The starting design is a 70-residue helical minibinder, set against the strands and loops of its target, elongation factor P from Sphingomonadales.

Target sequence: MPILVAAVCLAAPAPALSQSGAPLTTLPVGRYQCSLPGDAGGAAWVPIEELRFSIKNASRYLSPQGDGTYLMRGKELVFTRGPLKDQRFQRMGTSILRKIGVDGSLSRLRCVRTGPLQ

Starting binder sequence: QDYYEEVMRYILKAQETGKKKHFKKHKKYVIEGKNTGDKEFIEFLEDLRNRVRKSSAPQESLDVLEEALA

The two are predicted to dock like this:
């Protein structure tokens, strides 16, 4: 009753179709506030005031610490210059962003559009 | 003149429509912005090129950035 053991390496010869990238997009103009989930028994969300920002246009943002640039591809936001440089977010629906951690996973930090430019 | 805004406006219009006029305006503002000598704008163009390389944006838009940054 020997069981055949086929030693097959996990070789998935995936076709290299790297041209199916997402389109360039923009983030809606307006003010954004970022927050973390609160503790049990406390507020549902706790604001992180130093991370707030405003989107001015298709490539520019403002924050309390200065201005900079951002770029979007599909649902992925990256801040490319300025105080938020190198922070990455994934857009979740119309106006919610979740921070992408250094390991590429989504964190519990979220930013939401709270209103038009002031 | 906000060259960041104009470059993005016309790369997006070119992506959406495919019309030659938008590629021409995109190229115009890439070149004009670069010619100001603003190092931060040149870095913005490098960042944009990197994002465009892995996007579905038209190849002509990438070609404009590659030529300008060569």
């Amino acid at each position: 009753m020997p069981i055949l053991v086929a030693a097959v390496c996990l070789a998935a010869p995936a076709p290299a179709l790297s041209q199916s990238g997402a389109p360039l997009t923009t983030l809606p103009v307006g003010r954004y506030q970022c927050s973390l989930p609160g503790d049990a028994g406390g507020a549902a969300w706790v604001p992180i005031e130093e991370l707030r920002f405003s989107i001015k246009n298709a490539s520019r943002y403002l924050s309390p610490q200065g201005d900079g640039t951002y770029l979007m591809r599909g649902k992925e936001l990256v801040f490319t210059r300025g105080p938020l440089k190198d922070q990455r977010f994934q857009r979740m629906g119309t106006s919610i962003l979740r921070k992408i951690g250094v390991d590429g996973s989504l964190s519990r930090l979220r930013c939401v559009r709270t209103g038009p430019l002031q | 003149q906000d060259y960041y805004e104009e470059v993005m406006r016309y790369i997006l219009k070119a992506q959406e429509t495919g019309k030659k006029k938008h590629f021409k305006k995109h190229k115009k503002y890439v070149i004009e912005g670069k010619n100001t000598g603003d190092k931060e704008f040149i870095e913005f163009l490098e960042d944009l090129r990197n994002r465009v390389r892995k996007s579905s944006a038209p190849q002509e838009s990438l070609d404009v950035l590659e030529e300008a940054l060569a």

Every structure and binding outcome here is computed, and none has been measured.

On binder helix 1, Y4 lies against target R60 and T69, M8 against target A58, S59 and L71, and I11, L12 and Q15 gather around target L24. On helix 3, F44, L48 and R51 cover a patch around target L71, while E43 and D47 form salt bridges with target R81. In the loop that follows, binder S56 pairs its backbone with that of target G21 and A22. Each variant makes substitutions in the best binder so far, called the parent, and is compared with it.

The first variant combines F44M and L48R in helix 3, where F44 touches target S59 and T69 and L48 touches target L71. Predicted binding is far weaker, and no reliable complex emerges. A charge placed against the target's leucine is a plausible cause, though the loss of the aromatic ring could also contribute.

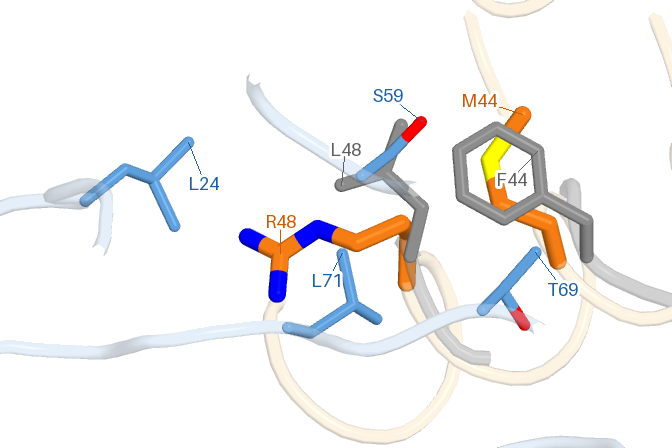
F44M and L48R are overlaid on the parent's pose near target L24, S59, T69 and L71, with old side chains gray, new ones orange and target residues blue. Only one of the repeated predictions is pictured each time, with dashes for its possible hydrogen bonds; the description keeps to bonds found in a majority of the models.

Q15L changes a helix 1 glutamine that rests on target P23 and L24 and hydrogen bonds to the L24 backbone. The variant ranks far lower, with no dependable placement on the target. Leucine is similar in size but cannot make that hydrogen bond, which may be what holds this end of the helix in place.

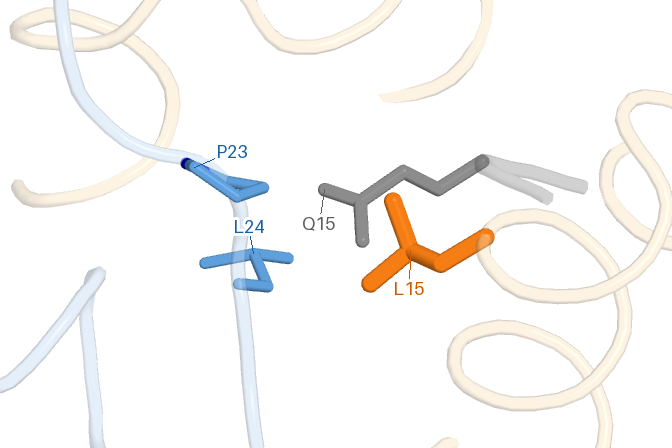
Q15L is laid onto the parent's pose beside target P23 and L24.

Also in helix 1, M8L replaces the methionine lying across target A58, S59 and L71. The predicted loss is large, and the binder's position becomes uncertain. Both residues are hydrophobic, so shape is the likely issue: branched leucine may not fit where a slender, flexible methionine does.

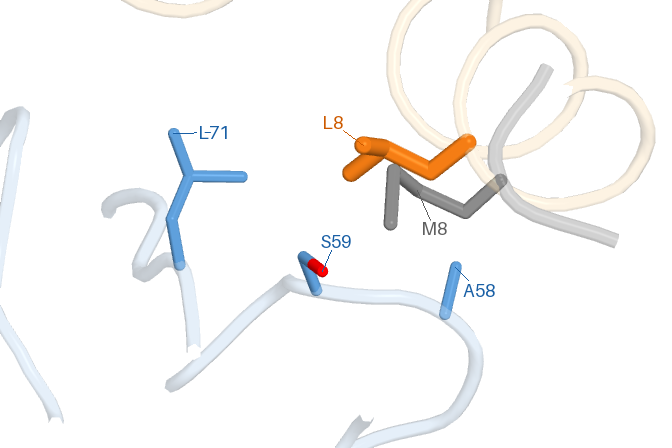
M8L is shown with target A58, S59 and L71.

Q15F puts an aromatic ring in place of the amide that meets target P23 and L24. Predicted binding is greatly reduced, leaving no trustworthy contacts to inspect. Like leucine, phenylalanine has no side-chain group to bond with the target backbone, and extra nonpolar surface apparently does not compensate.

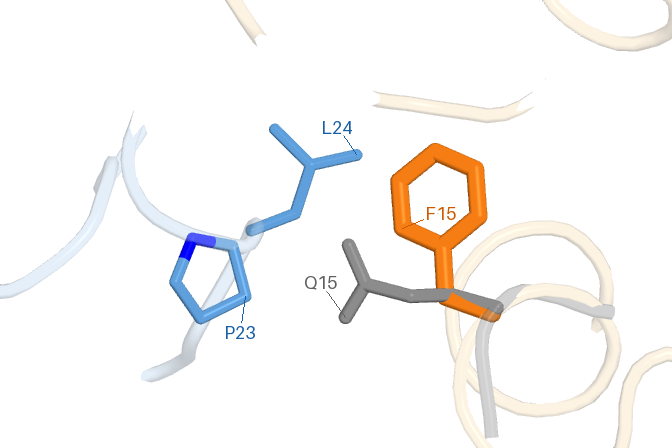
Q15F is superimposed on the parent's pose at target P23 and L24.

The next variant pairs Y4E, at the helix 1 tyrosine on target R60 and T69, with S55M, at a loop serine touching target L24 and R73. It ranks much lower and has no well-defined binding mode. Glutamate gives up the tyrosine's broad packing surface, and methionine may crowd the serine's site, but the two effects cannot be separated.

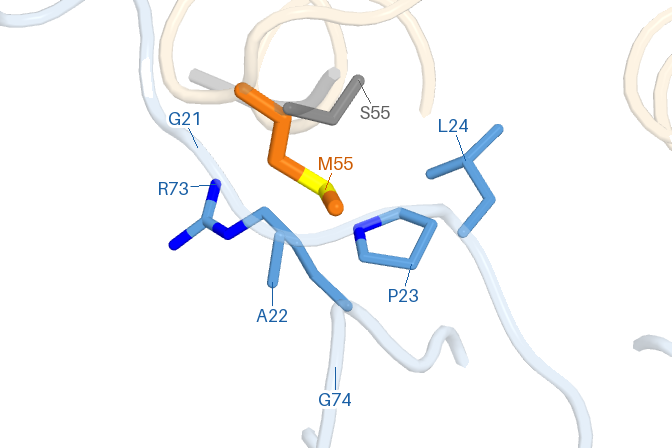
S55M is overlaid on the parent's pose among target G21 to L24, R73 and G74.

F44I alters only the helix 3 phenylalanine that contacts target S59 and T69. This is expected to hurt badly, and the modelled binder finds no clear seat. Isoleucine is shorter and branches close to the backbone. Along with the variant containing F44M, the result suggests that the ring's reach or flat shape matters beyond its hydrophobicity.

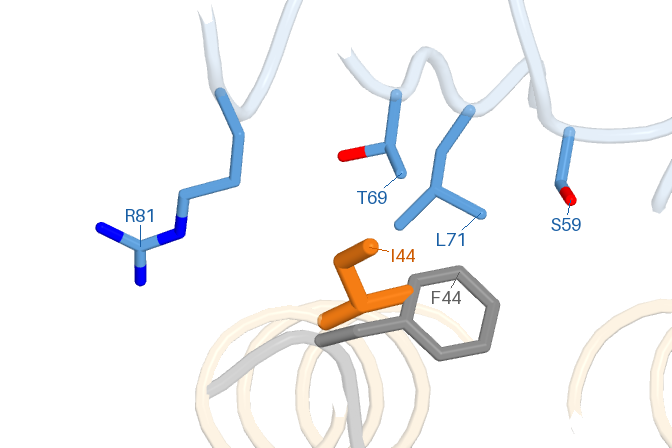
F44I is placed on the parent's pose near target S59, T69, L71 and R81.

K54E reverses the charge of a loop residue that only grazes target G21, A22 and R73. Predicted binding is stronger, and this variant becomes the parent. E54 lies against target R73, forming a salt bridge and a backbone hydrogen bond with it, while binder R51 loses its own backbone bond to that arginine. Closer engagement of R73 probably helps here, although the comparison does not separate charge from loop positioning.

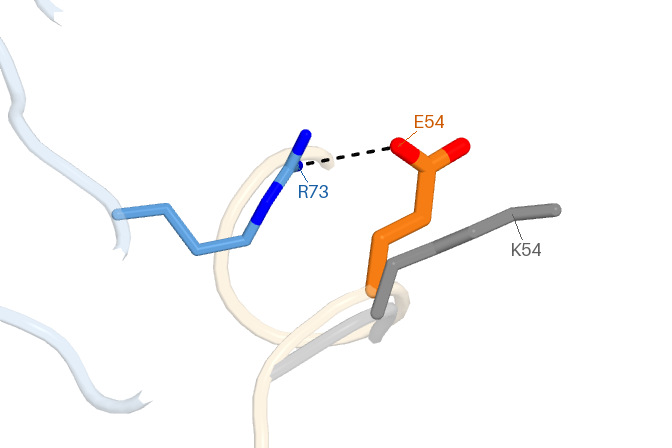
K54E is shown next to target R73.

Q15F is now made in the parent carrying E54, again replacing the glutamine on target P23 and L24. As before, predicted binding is far weaker and the complex is unresolved. The added contact at target R73 does not seem to cover for the glutamine's hydrogen bond.

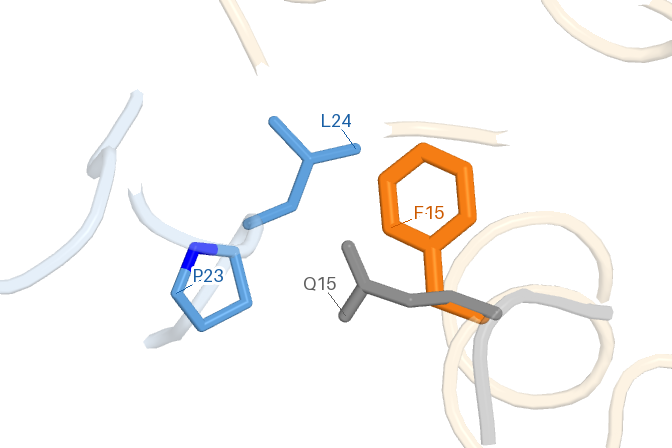
Q15F is laid onto the E54 parent's pose beside target P23 and L24.

A57F enlarges a loop alanine that sits against target L24. The result is a large predicted loss, without a credible bound arrangement. Several binder side chains already surround that leucine, so there may be room for a methyl group but not for a ring.

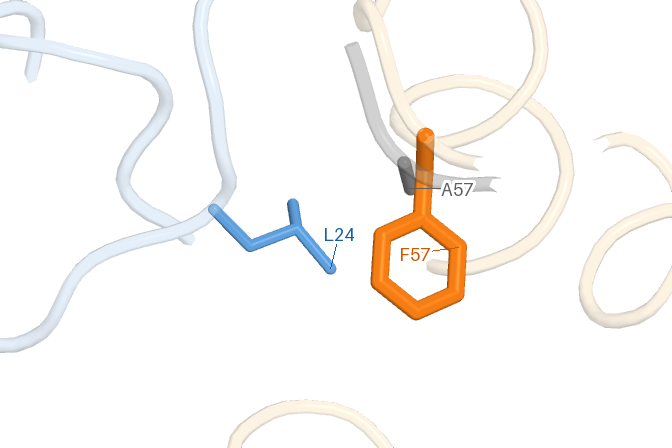
A57F appears with target L24.

V52E and E54R come together. In helix 3, V52 touches target L24, and in the loop E54 pairs with target R73. The variant ranks far below the parent and cannot be placed with confidence. It would put a carboxylate against a leucine and one arginine beside another, and either could be responsible.

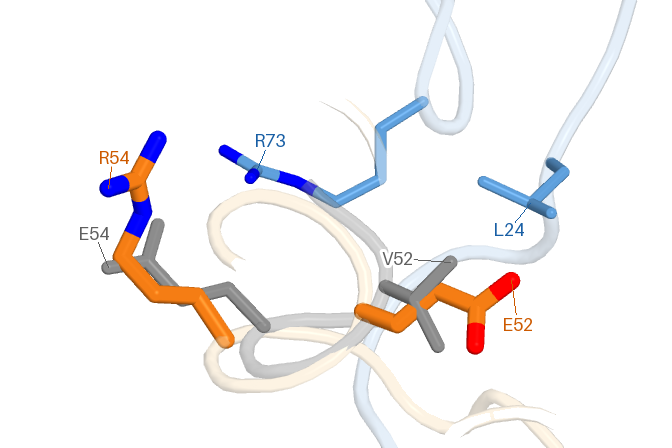
V52E and E54R are overlaid on the parent's pose with target L24 and R73.

Q15M puts an unbranched, nonpolar side chain where glutamine contacts target P23 and L24. Predicted binding is sharply reduced, and no convincing pose is found. Methionine comes close to glutamine in length and flexibility, which strengthens the inference that this site needs the amide and its bond to the target backbone.

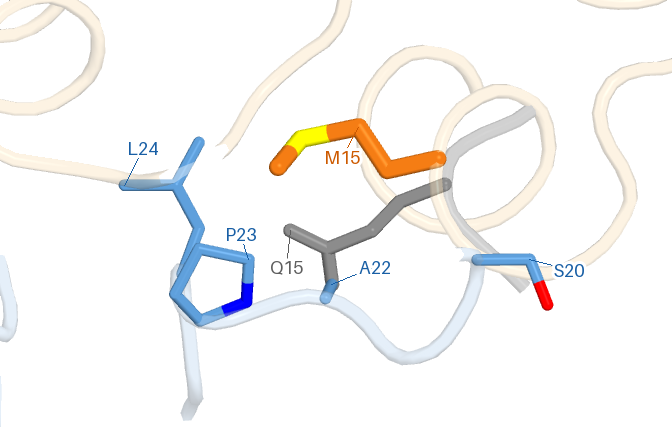
Q15M is shown among target S20, A22, P23 and L24.

Another variant joins N50D, at a helix 3 position with no lasting target contact, to E54D, which shortens the acid paired with target R73. Predicted binding is greatly improved, and both substitutions pass into the parent. D54 keeps the salt bridge, touches and hydrogen bonds to target S20, and makes a backbone-to-backbone bond with target G21. Binder R51 gives up its packing on target R73 and its bond to the target E76 backbone.

The shorter side chain may let the two loops draw together. D50 still makes no consistent contact, but it could act through overall charge or local conformation, so the credit belongs to the pair.

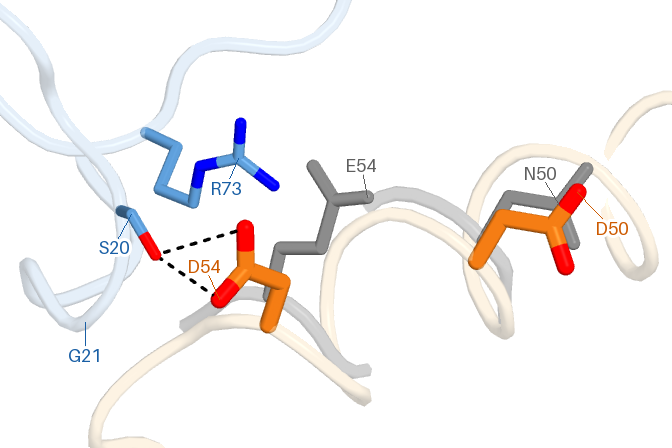
N50D and E54D are shown with target S20, G21 and R73.

In helix 1, E5V changes a residue that only brushes target N57 and S59, while M8E changes the methionine on target A58, S59 and L71. Together they rank far lower. V5 rests on target N57, and E8 hydrogen bonds to target A58 and S59 but no longer reaches L71. Binder F44 also loses target S59 and T69, and binder D47 loses target T80. The new polar bonds seem a poor trade for packing across both helices.

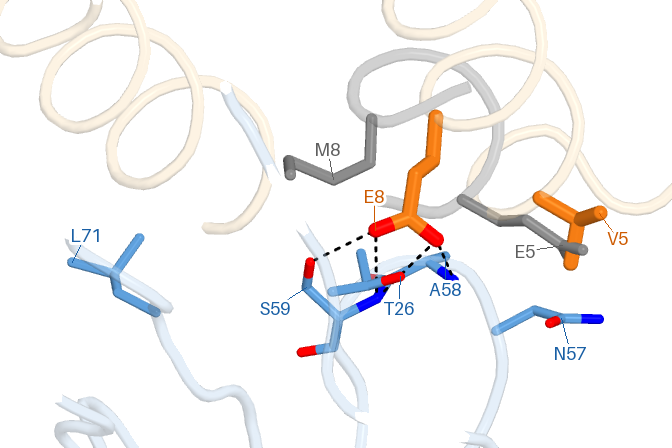
E5V and M8E appear near target T26, N57, A58, S59 and L71.

M8F brings a ring to the same site over target A58, S59 and L71. Predicted binding is much weaker. F8 keeps those neighbors and adds target T26, and binder D2 gains a salt bridge with target R60, yet binder V52 comes off target L24. The contacts do not readily explain so large a loss, though a rigid ring might shift how the helices sit.

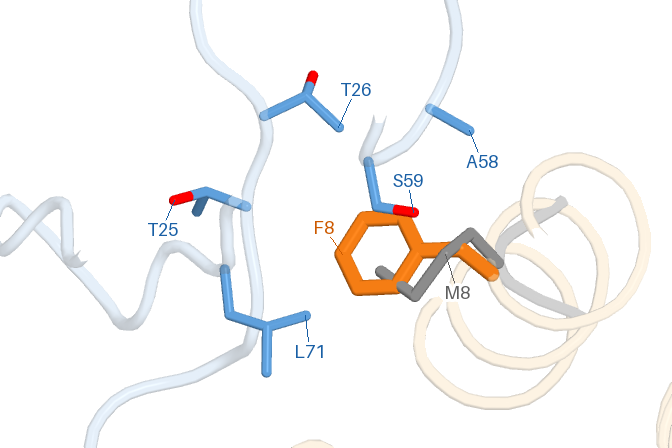
M8F is shown against target T25, T26, A58, S59 and L71.

R51M replaces a helix 3 arginine that lies on target L71 and V78 and forms a salt bridge with target E76, close to the positive charge of target R73. The variant ranks higher and becomes the parent. M51 retains L71 and V78 and adds packing and a backbone hydrogen bond with R73, while binder F44 loses touch with target T69. Keeping a long nonpolar chain while removing the repulsion probably outweighs the lost salt bridge.

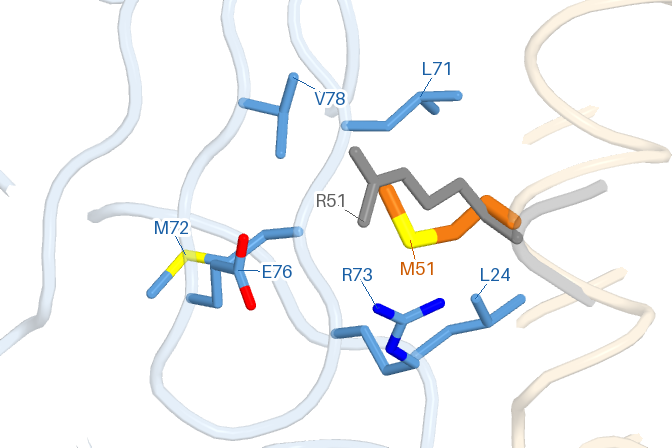
R51M is shown with target L71, M72, R73, E76 and V78.

E43D shortens the helix 3 acid paired with target R81, and S56K lengthens the loop residue whose backbone bonds to target G21 and A22. Predicted binding is essentially unchanged, so the parent stays. D43 keeps the salt bridge, and K56 keeps the backbone bonds while adding contact with target A22 and P23. At target R73, the backbone bond from binder M51 and the packing from binder D54 drop away. Both sites may be tolerant because their main interactions survive.

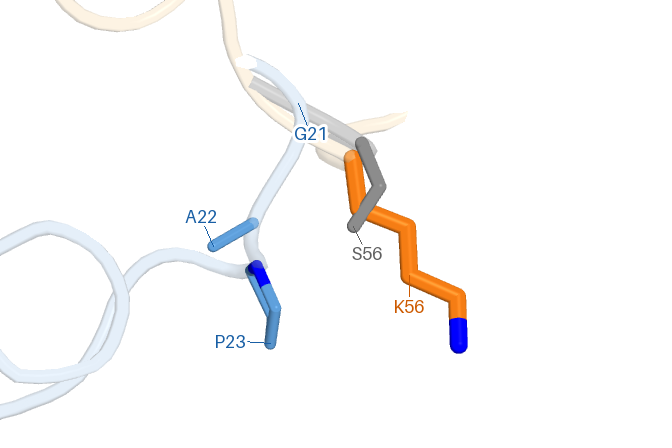
S56K appears beside target G21, A22 and P23.

I11A in helix 1 and V52A in helix 3 trim side chains that both touch target L24. The variant ranks about level with the parent and is not carried forward. Neither alanine holds a contact, and binder M51 and D54 again loosen at target R73. However, binder Y4 gains a backbone bond to target S59, binder E5 meets target N57, and binder L12 meets target T25. A small resettling of helix 1 may offset the losses.

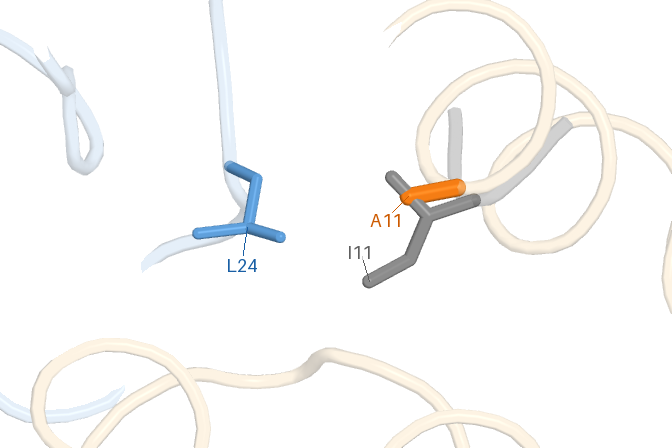
I11A is shown near target L24.

D54K restores the original lysine in place of the loop aspartate that engages target S20, G21 and R73. There is no clear predicted gain or loss, and D54 is kept. K54 still bonds to the G21 backbone and lies against R73, but the salt bridge and S20 contacts vanish, as do backbone bonds from binder M51 to target R73 and binder S56 to target G21. With D50 and M51 present, an acid here appears dispensable. A substitution's value can depend on the sequence around it.

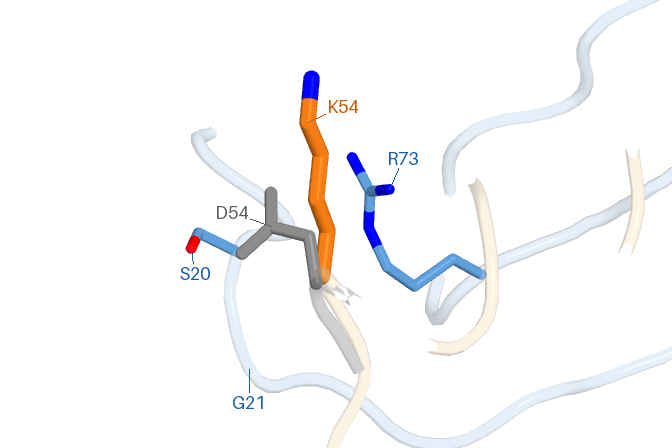
D54K is shown with target S20, G21 and R73.

L48R, this time alone, replaces the helix 3 leucine resting on target L71. It is expected to hurt severely, and the prediction settles on no reliable complex. The arginine is thus damaging without F44M, most likely because it forces a long, charged side chain into a nonpolar contact.

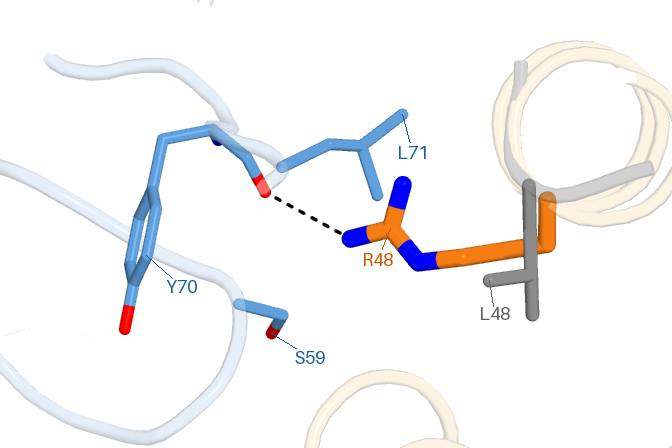
L48R appears near target S59, Y70 and L71.

The best design overall carries N50D, R51M and K54D relative to the start. Its predicted binding is far stronger, and its interface is modelled with confidence.

Final binder sequence: QDYYEEVMRYILKAQETGKKKHFKKHKKYVIEGKNTGDKEFIEFLEDLRDMVRDSSAPQESLDVLEEALA

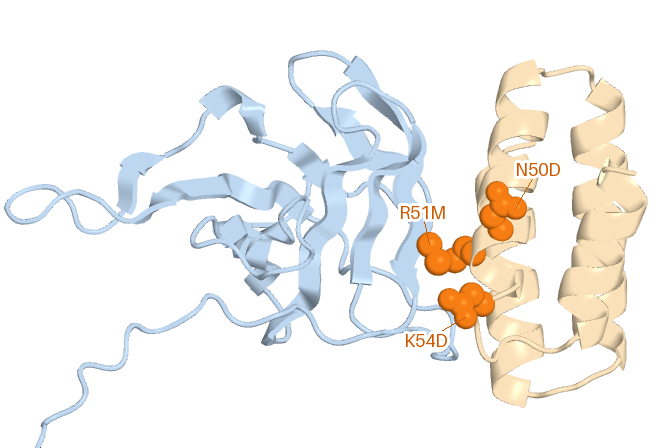
The final complex has the target in pale blue and the binder in pale orange, with the side chains from N50D, R51M and K54D as orange spheres.

For this target, the predictions favor a closely fitted nonpolar center with polar contacts around it. Over target A58, S59, L71 and V78, the binder does best with methionine at 8, phenylalanine at 44, leucine at 48 and methionine in preference to arginine at 51. At target L24, the favored residues are glutamine at binder position 15, to bond with the backbone, and a small alanine at 57, while positions 11 and 52 can shrink together at little predicted cost.

At the edges, the best-ranked binder keeps Y4 on target R60 and T69, acids at 43 and 47 facing target R81, and a loop backbone bonded to target G21 and A22. Aspartates at binder positions 50 and 54 are favored as a pair, although 54 also accepts lysine in the final design. The predictions argue against charge at 48, and less certainly at 8 and 52, where it is tried only alongside other substitutions. They also disfavor bulk at 57, nonpolar replacements for Q15, and even seemingly mild hydrophobic swaps at 8 and 44.